# Minibinder variants against an AMMECR1 domain-containing protein

The target is an AMMECR1 domain-containing protein from the Parcubacteria group, possibly a single domain of it.

Target sequence: MFFVVEKEFVLKLARQSIANYFENKNLLEIEDEQIPDLLRQTLSCFVTLTKKGQLRGCIGHLEATQALYLDIIENAVGAAFRDPRFNPLVESEFLEIKIEISILTPVTPLVFKDAEDLLNKLRPNIDGVIFRRGRKGATYLPQVWEELADKKEFLSSLCLKAGLAKDDWEKSGLEVSVYQVEVIK

Starting binder sequence: MTYNEVFEALKREFAVTDEEAEKARGMKFEEQRKMLLEIYDERKAEGKVEKSKEELNEFILMHLPYMSGYQ

Predicted structure:
């Protein structure tokens, strides 16, 4: 447990942000007095929408640059309407979606000597992983380990997502960073 | 690449049918991957696919695992 979170408020905030967007096509505005202390801190999140057990949208920020409640509002709208992998959410889908919010710990460089050390240091179902080589990069949230439990397949898939060769994680010069999430669902 | 574009590419380059693509979209990743690789074996044997099984597996690993979006 990385954060003490008012779960009901967070989930309601995300759902209200999407509902507001259907009606007003803008970002939800809420009064500062009602916002829990954690949500006033500069933290980042990903908002994940699923429908019938399948990914429907997932948008967020790796870097924390605004109060968490603003990031939740923005990313809820992003996941619902601005994820380029999916069509914008339609109102008939709204009652079918499930919402998860992943609040991120600070991104930390992972120091490793070689591919074997990298494999040993990564923690399935715990670590979110960022690859970077020059201008190429990608991330997987910790929940992706559920689909790619084998570490080598996970790393190869992430390399491919970043536009790198599938075995790039075995080569020198790859920058790896990790983070963890508190999942609210 | 959208999931629609991914499945259109599977149909175009790996001879996946409309019915098979629709069924695969509803599956969990492990079952989805298994189905697509089995379809590949059939369509390769029929001479309908030029690309290799490894190319299909890489395409699957690139586009189909549960993925986070980014800003």
């Amino acid at each position: 447990m990385f954060f003490v979170v008012e779960k009901e408020f967070v989930l309601k905030l995300a759902r209200q942000s999407i509902a507001n967007y259907f009606e007003n096509k803008n970002l939800l505005e809420i009064e500062d007095e009602q916002i829990p202390d954690l949500l006033r801190q500069t933290l980042s999140c990903f908002v994940t929408l699923t429908k019938k057990g399948q990914l429907r949208g997932c948008i967020g920020h790796l870097e924390a640059t605004q109060a968490l409640y603003l990031d939740i509002i923005e990313n809820a709208v992003g996941a619902a309407f601005r994820d380029p992998r999916f069509n914008p959410l339609v109102e008939s889908e709204f009652l079918e979606i499930k919402i998860e919010i992943s609040i991120l710990t600070p991104v930390t460089p992972l120091v490793f000597k070689d591919a074997e050390d990298l494999l040993n240091k990564l923690r399935p179902n715990i670590d979110g992983v960022i690859f970077r080589r020059g201008r190429k990069g990608a991330t997987y949230l910790p929940q992706v380990w559920e689909e790619l439990a084998d570490k080598k397949e996970f790393l190869s898939s992430l390399c491919l997502k970043a536009g790198l060769a599938k075995d790039d994680w075995e080569k020198s010069g790859l920058e790896v960073s990790v983070y963890q999430v508190e999942v609210i669902k | 690449m959208t999931y629609n574009e991914v499945f259109e590419a599977l149909k175009r380059e790996f001879a996946v049918t409309d019915e098979e693509a629709e069924k695969a979209r509803g599956m969990k990743f492990e079952e989805q991957r298994k189905m697509l690789l089995e379809i590949y074996d059939e369509r390769k044997a029929e001479g309908k696919v030029e690309k290799s099984k490894e190319e299909l597996n890489e395409f699957i690993l690139m586009h189909l695992p549960y993925m986070s979006g980014y800003q």

All structures and effects on binding described here are computed estimates, plausible but not measured.

Step 1. Changing binder methionine 62 to leucine, in helix 4, is predicted to impair binding. Met62 rests against target Leu160, whereas the leucine variant cannot be placed reliably on the target. A branched side chain may fit less easily than flexible methionine. The starting binder remains the parent sequence, meaning the best design so far, on which each edit is made and against which it is judged.

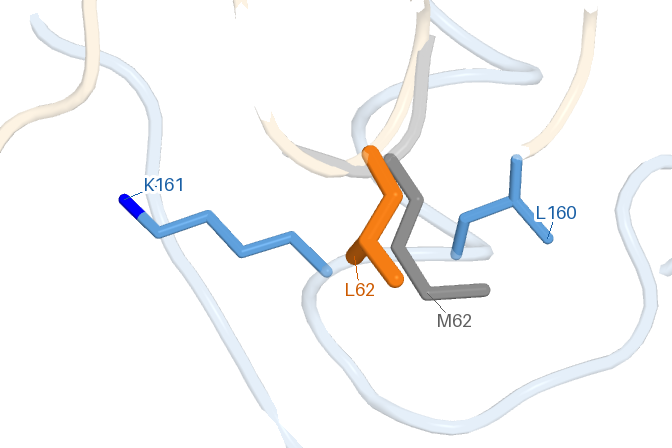
Binder methionine 62 (gray) to leucine (orange), with target Leu160 and Lys161 in blue. Dashes in these pictures mark polar contacts in a single prediction; the description keeps to bonds found in a majority of the models.

Step 2. Editing methionine 62 to alanine is predicted to improve binding. Ala62 still meets target Leu160, and binder Leu61 gains contact with target Glu153, so a smaller side chain may let helix 4 settle better. Binder Tyr3 replaces Thr2 against target Arg85, but loses its backbone hydrogen bond to that arginine and its contact with target Phe86. Ala62 is carried forward.

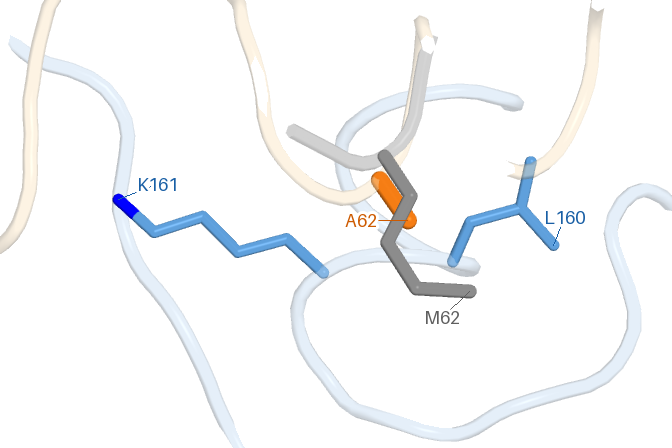
Binder methionine 62 to alanine, beside target Leu160 and Lys161.

Step 3. In helix 3, arginine 33 to histidine impairs predicted binding. Arg33 forms a salt bridge with target Glu153, while histidine, shorter and mostly uncharged, finds no lasting partner. Losing the charge pair probably outweighs a new contact between binder Ser68 and target Cys58. The parent sequence keeps arginine.

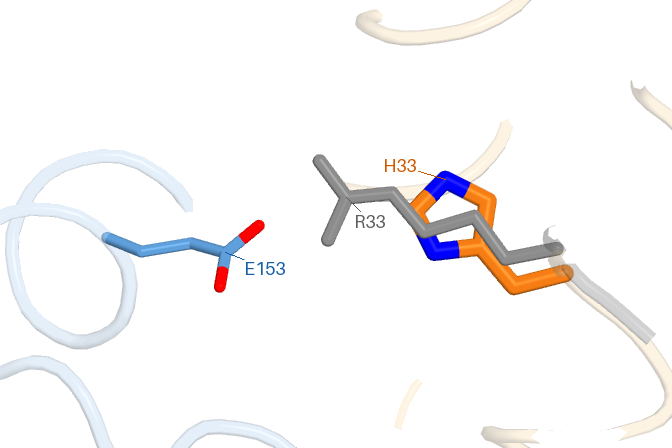
Binder arginine 33 to histidine, with target Glu153.

Step 4. Leucine 61 to isoleucine, in helix 4, is predicted to impair binding greatly. Leu61 lies against target Glu153 and Ser157, and its backbone hydrogen bonds to target Tyr140 and Ser157. The variant has no dependable bound structure. Isoleucine branches closer to the backbone, which may disturb this close fit, and the edit is dropped.

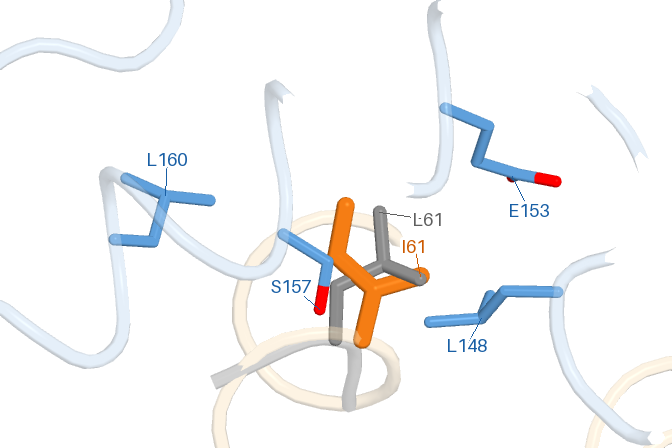
Binder leucine 61 to isoleucine, among target Leu148, Glu153, Ser157 and Leu160.

Step 5. Glutamate 58 to tyrosine in helix 4, together with glutamine 71 to glutamate at the C-terminus, is predicted to impair binding severely. Glu58 touches target Leu160 and forms a salt bridge with target Lys166, while Gln71 only grazes target His61. The variant's position on the target is uncertain. Removing the salt bridge is a plausible cause, but this step cannot separate the edits, and neither is kept.

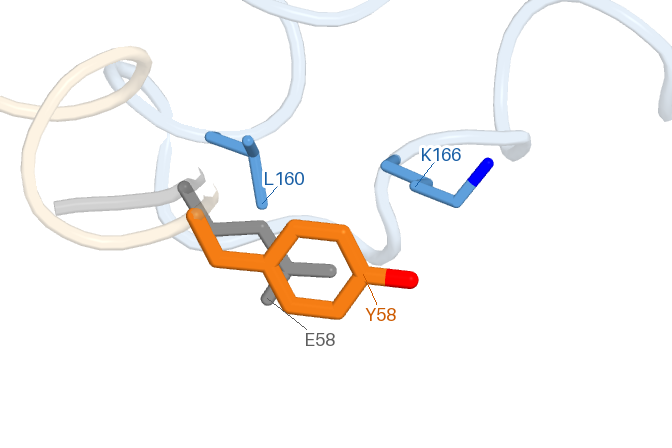
Binder glutamate 58 to tyrosine, with target Leu160 and Lys166.

Step 6. Changing proline 65 to histidine, in the loop after helix 4, sharply impairs predicted binding. Pro65 nestles against target Tyr140 and Leu148, and no trustworthy complex emerges with histidine. The compact proline ring probably suits this hydrophobic patch better than a larger, polar ring, so Pro65 stays.

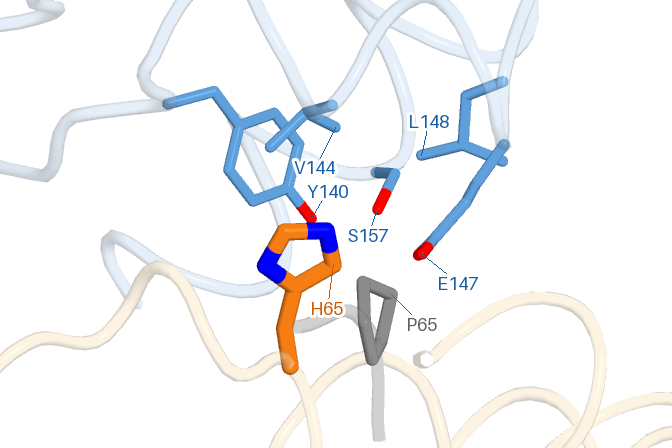
Binder proline 65 to histidine, near target Tyr140, Val144 and Leu148.

Step 7. Alanine 62 to isoleucine, paired with tyrosine 70 to methionine in the C-terminal loop, is predicted to impair binding by a wide margin. In the parent sequence, Ala62 contacts target Leu160 and Tyr70 brushes target Phe46 and Gly60. The variant cannot be placed with any certainty. Poor tolerance of branching at position 62 would agree with step 1, though the loop edit may contribute. Both are discarded.

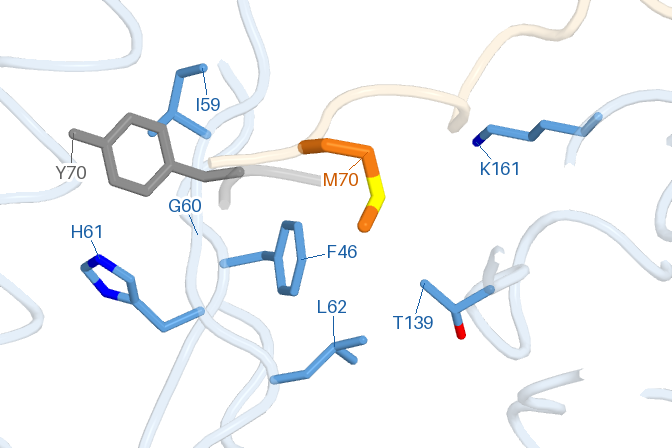
Binder tyrosine 70 to methionine, near target Phe46, Gly60 and Thr139.

Step 8. The loop edit methionine 67 to threonine leaves predicted binding about the same. Met67 makes only marginal contact with target Arg85 here, whereas Thr67 hydrogen bonds to it through both backbone and side chain and leans on target Lys161. Binder Tyr70 also reaches target Thr139, and binder Gln71 gains a backbone hydrogen bond with target Gly60. The added contacts bring no clear benefit, and the parent sequence is unchanged.

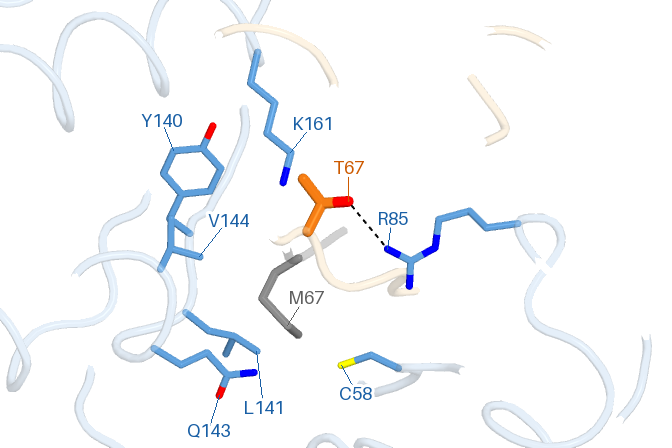
Binder methionine 67 to threonine, near target Cys58, Arg85 and Lys161.

Step 9. In helix 3, glutamate 30 to lysine is predicted to improve binding. Glu30 sits at the edge of contact with target Glu147, and Lys30 lightly touches both that residue and target Glu146. No salt bridge appears, so the gain may come from replacing repulsion with longer-range attraction to this acidic patch. Lys30 joins Ala62 in the parent sequence.

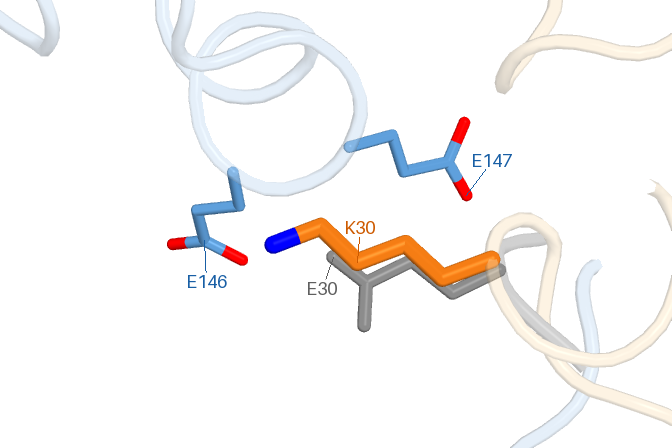
Binder glutamate 30 to lysine, with target Glu146 and Glu147.

Step 10. Editing lysine 30 to tyrosine is predicted to impair binding strongly. The light contacts with target Glu146 and Glu147 give way to no consistent contact at all. Lost charge attraction may explain part of this, and a bulky ring may also suit the site poorly. Lys30 is retained.

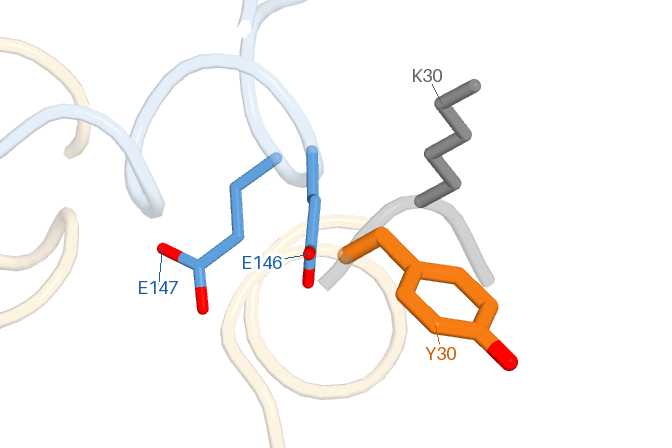
Binder lysine 30 to tyrosine, with target Glu146 and Glu147.

Step 11. Glutamate 58 to tyrosine, now on its own, greatly impairs predicted binding. Glu58 lies against target Leu160 and pairs with target Lys166, and the tyrosine variant again lacks a reliable bound arrangement. This edit is therefore enough for a large loss without the second edit of step 5, probably because a neutral ring cannot replace the salt bridge. Glu58 stays.

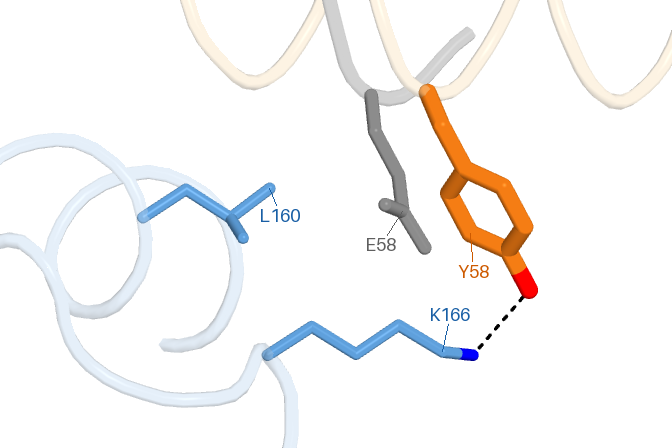
Binder glutamate 58 to tyrosine, beside target Leu160 and Lys166.

Step 12. Changing arginine 33 to phenylalanine is predicted to impair binding severely. Phenylalanine cannot form the salt bridge with target Glu153, and how the variant would sit on the target is unclear. Together with step 3, this suggests a need for a long, positively charged side chain. The edit is not kept.

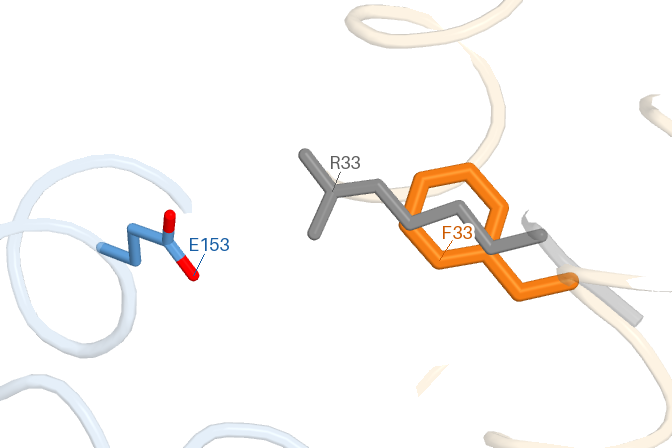
Binder arginine 33 to phenylalanine, with target Glu153.

Step 13. Methionine 67 to tyrosine is predicted to impair binding. In the current parent sequence, Met67 lies along target Arg85 and hydrogen bonds to it through the backbone, while Tyr67 merely skims target Cys58. Binder Leu61 also loses contact with target Glu153, and binder Tyr66 loses its backbone hydrogen bond to target Glu147. The rigid ring may displace the loop, and methionine is retained.

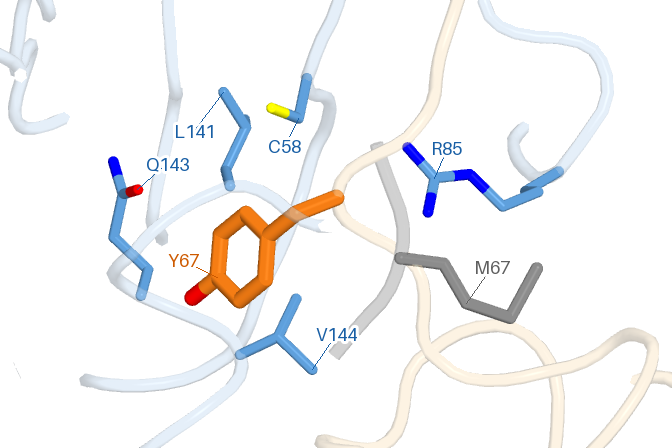
Binder methionine 67 to tyrosine, near target Cys58, Arg85 and Leu141.

Step 14. At the C-terminus, glutamine 71 to tyrosine impairs predicted binding. Gln71 has faint contacts with target Gly60 and His61, and tyrosine adds similarly faint ones with target Phe46, Leu62 and Thr139. Meanwhile, binder Tyr66 loses its hold on target Gln143 and Val144. The ring may shift the loop without finding a firm seat of its own, so Gln71 stays.

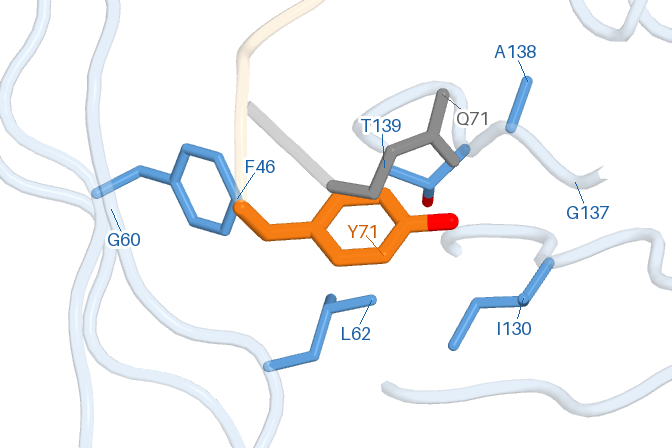
Binder glutamine 71 to tyrosine, near target Phe46, Gly60, Leu62 and Thr139.

Step 15. Alanine 62 to glycine and proline 65 to valine, made together, are predicted to impair binding. Gly62 hardly reaches target Leu160 and Lys161, while Val65 keeps the contacts with target Tyr140 and Leu148 and adds Val144. Binder Lys30 gains hydrogen bonds to target Glu146 and Glu147, but binder Tyr66 parts from target Gln143 and Val144. Either edit could loosen the backbone, and their effects cannot be told apart. Neither is carried forward.

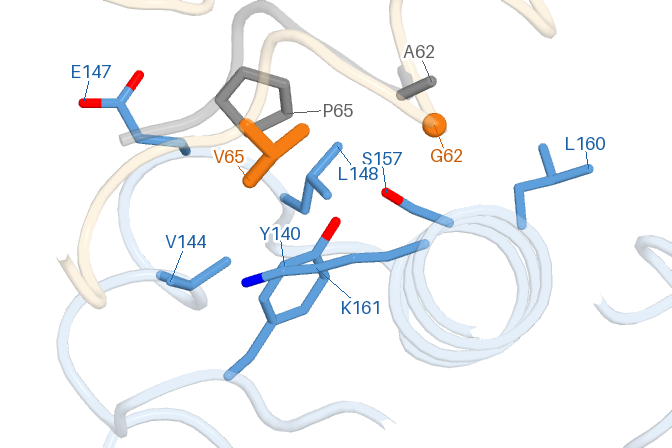
Binder alanine 62 to glycine and proline 65 to valine, with target Tyr140, Val144, Leu148 and Leu160.

Step 16. In helix 3, phenylalanine 29 to methionine is predicted to impair binding greatly. Like Phe29, Met29 rests on target Glu147 and Leu148, and it adds a backbone hydrogen bond to Glu147. Binder Tyr66 gains a backbone hydrogen bond to target Arg85 but loses target Gln143, and binder Leu61 loses target Glu153. These changes do not readily explain so large an effect, though the ring may help brace the interface. The parent sequence keeps Phe29.

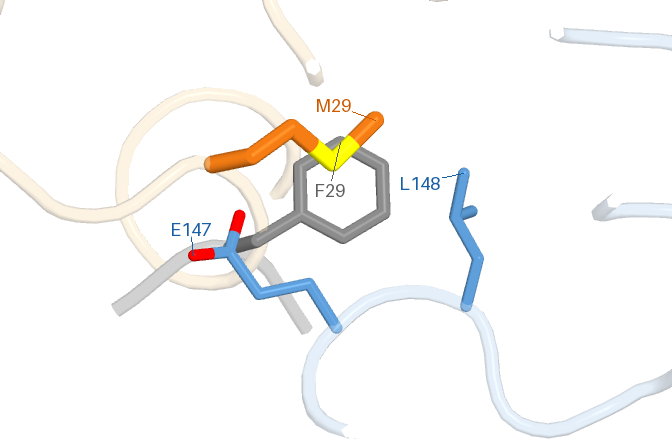
Binder phenylalanine 29 to methionine, with target Glu147 and Leu148.

Step 17. The loop edits tyrosine 66 to glycine and serine 68 to proline are together predicted to improve binding. Gly66 keeps the backbone hydrogen bond to target Glu147 but gives up the tyrosine's contacts with target Leu55, Gln143 and Val144. Pro68 sits against target Leu55, whereas Ser68 met target Phe46 and Cys58, and binder Gly69 loses its backbone hydrogen bond with Cys58. Contacts alone do not explain the gain. Glycine's freedom to turn and proline's rigidity may favor a better loop shape, but neither edit can be credited alone. Both are kept.

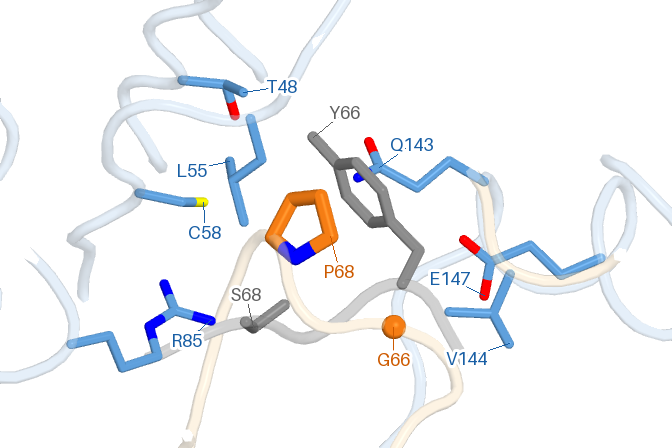
Binder tyrosine 66 to glycine and serine 68 to proline, with target Leu55, Cys58, Gln143, Val144 and Glu147.

The best design overall carries Lys30, Ala62, Gly66 and Pro68. It is predicted to bind far better than the starting binder, and its interface is modelled with confidence.

Final binder sequence: MTYNEVFEALKREFAVTDEEAEKARGMKFKEQRKMLLEIYDERKAEGKVEKSKEELNEFILAHLPGMPGYQ

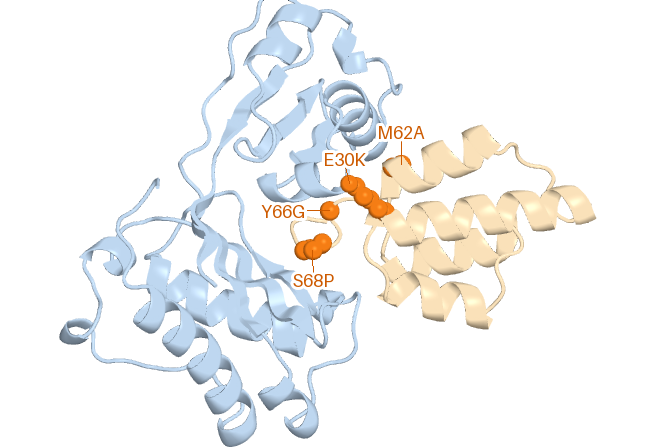
The final complex, with the target in pale blue, the binder in pale orange and the side chains that differ from the start as orange spheres.

The predictions favor a binder that matches this target's charges. Binder Arg33 pairs with target Glu153, binder Glu54 and Glu58 pair with target Lys166, and binder Lys30 lies against target Glu147. Aromatic replacements at positions 30, 33 and 58 all fare much worse.

The favored hydrophobic contacts depend on shape. On the binder, they call for phenylalanine at 29 against target Glu147 and Leu148, leucine rather than isoleucine at 61 against target Ser157, and proline at 65 against target Tyr140 and Leu148. Alanine does best at 62, facing target Leu160, where larger branched side chains appear best avoided.

In the binder's C-terminal loop, the predictions favor Gly66 together with Pro68, with backbone hydrogen bonds from positions 66 and 67 to target Glu147 and Arg85. Methionine and threonine serve about equally at 67, while tyrosine is disfavored at both 67 and 71. Extra contacts in this loop do not by themselves mean better predicted binding.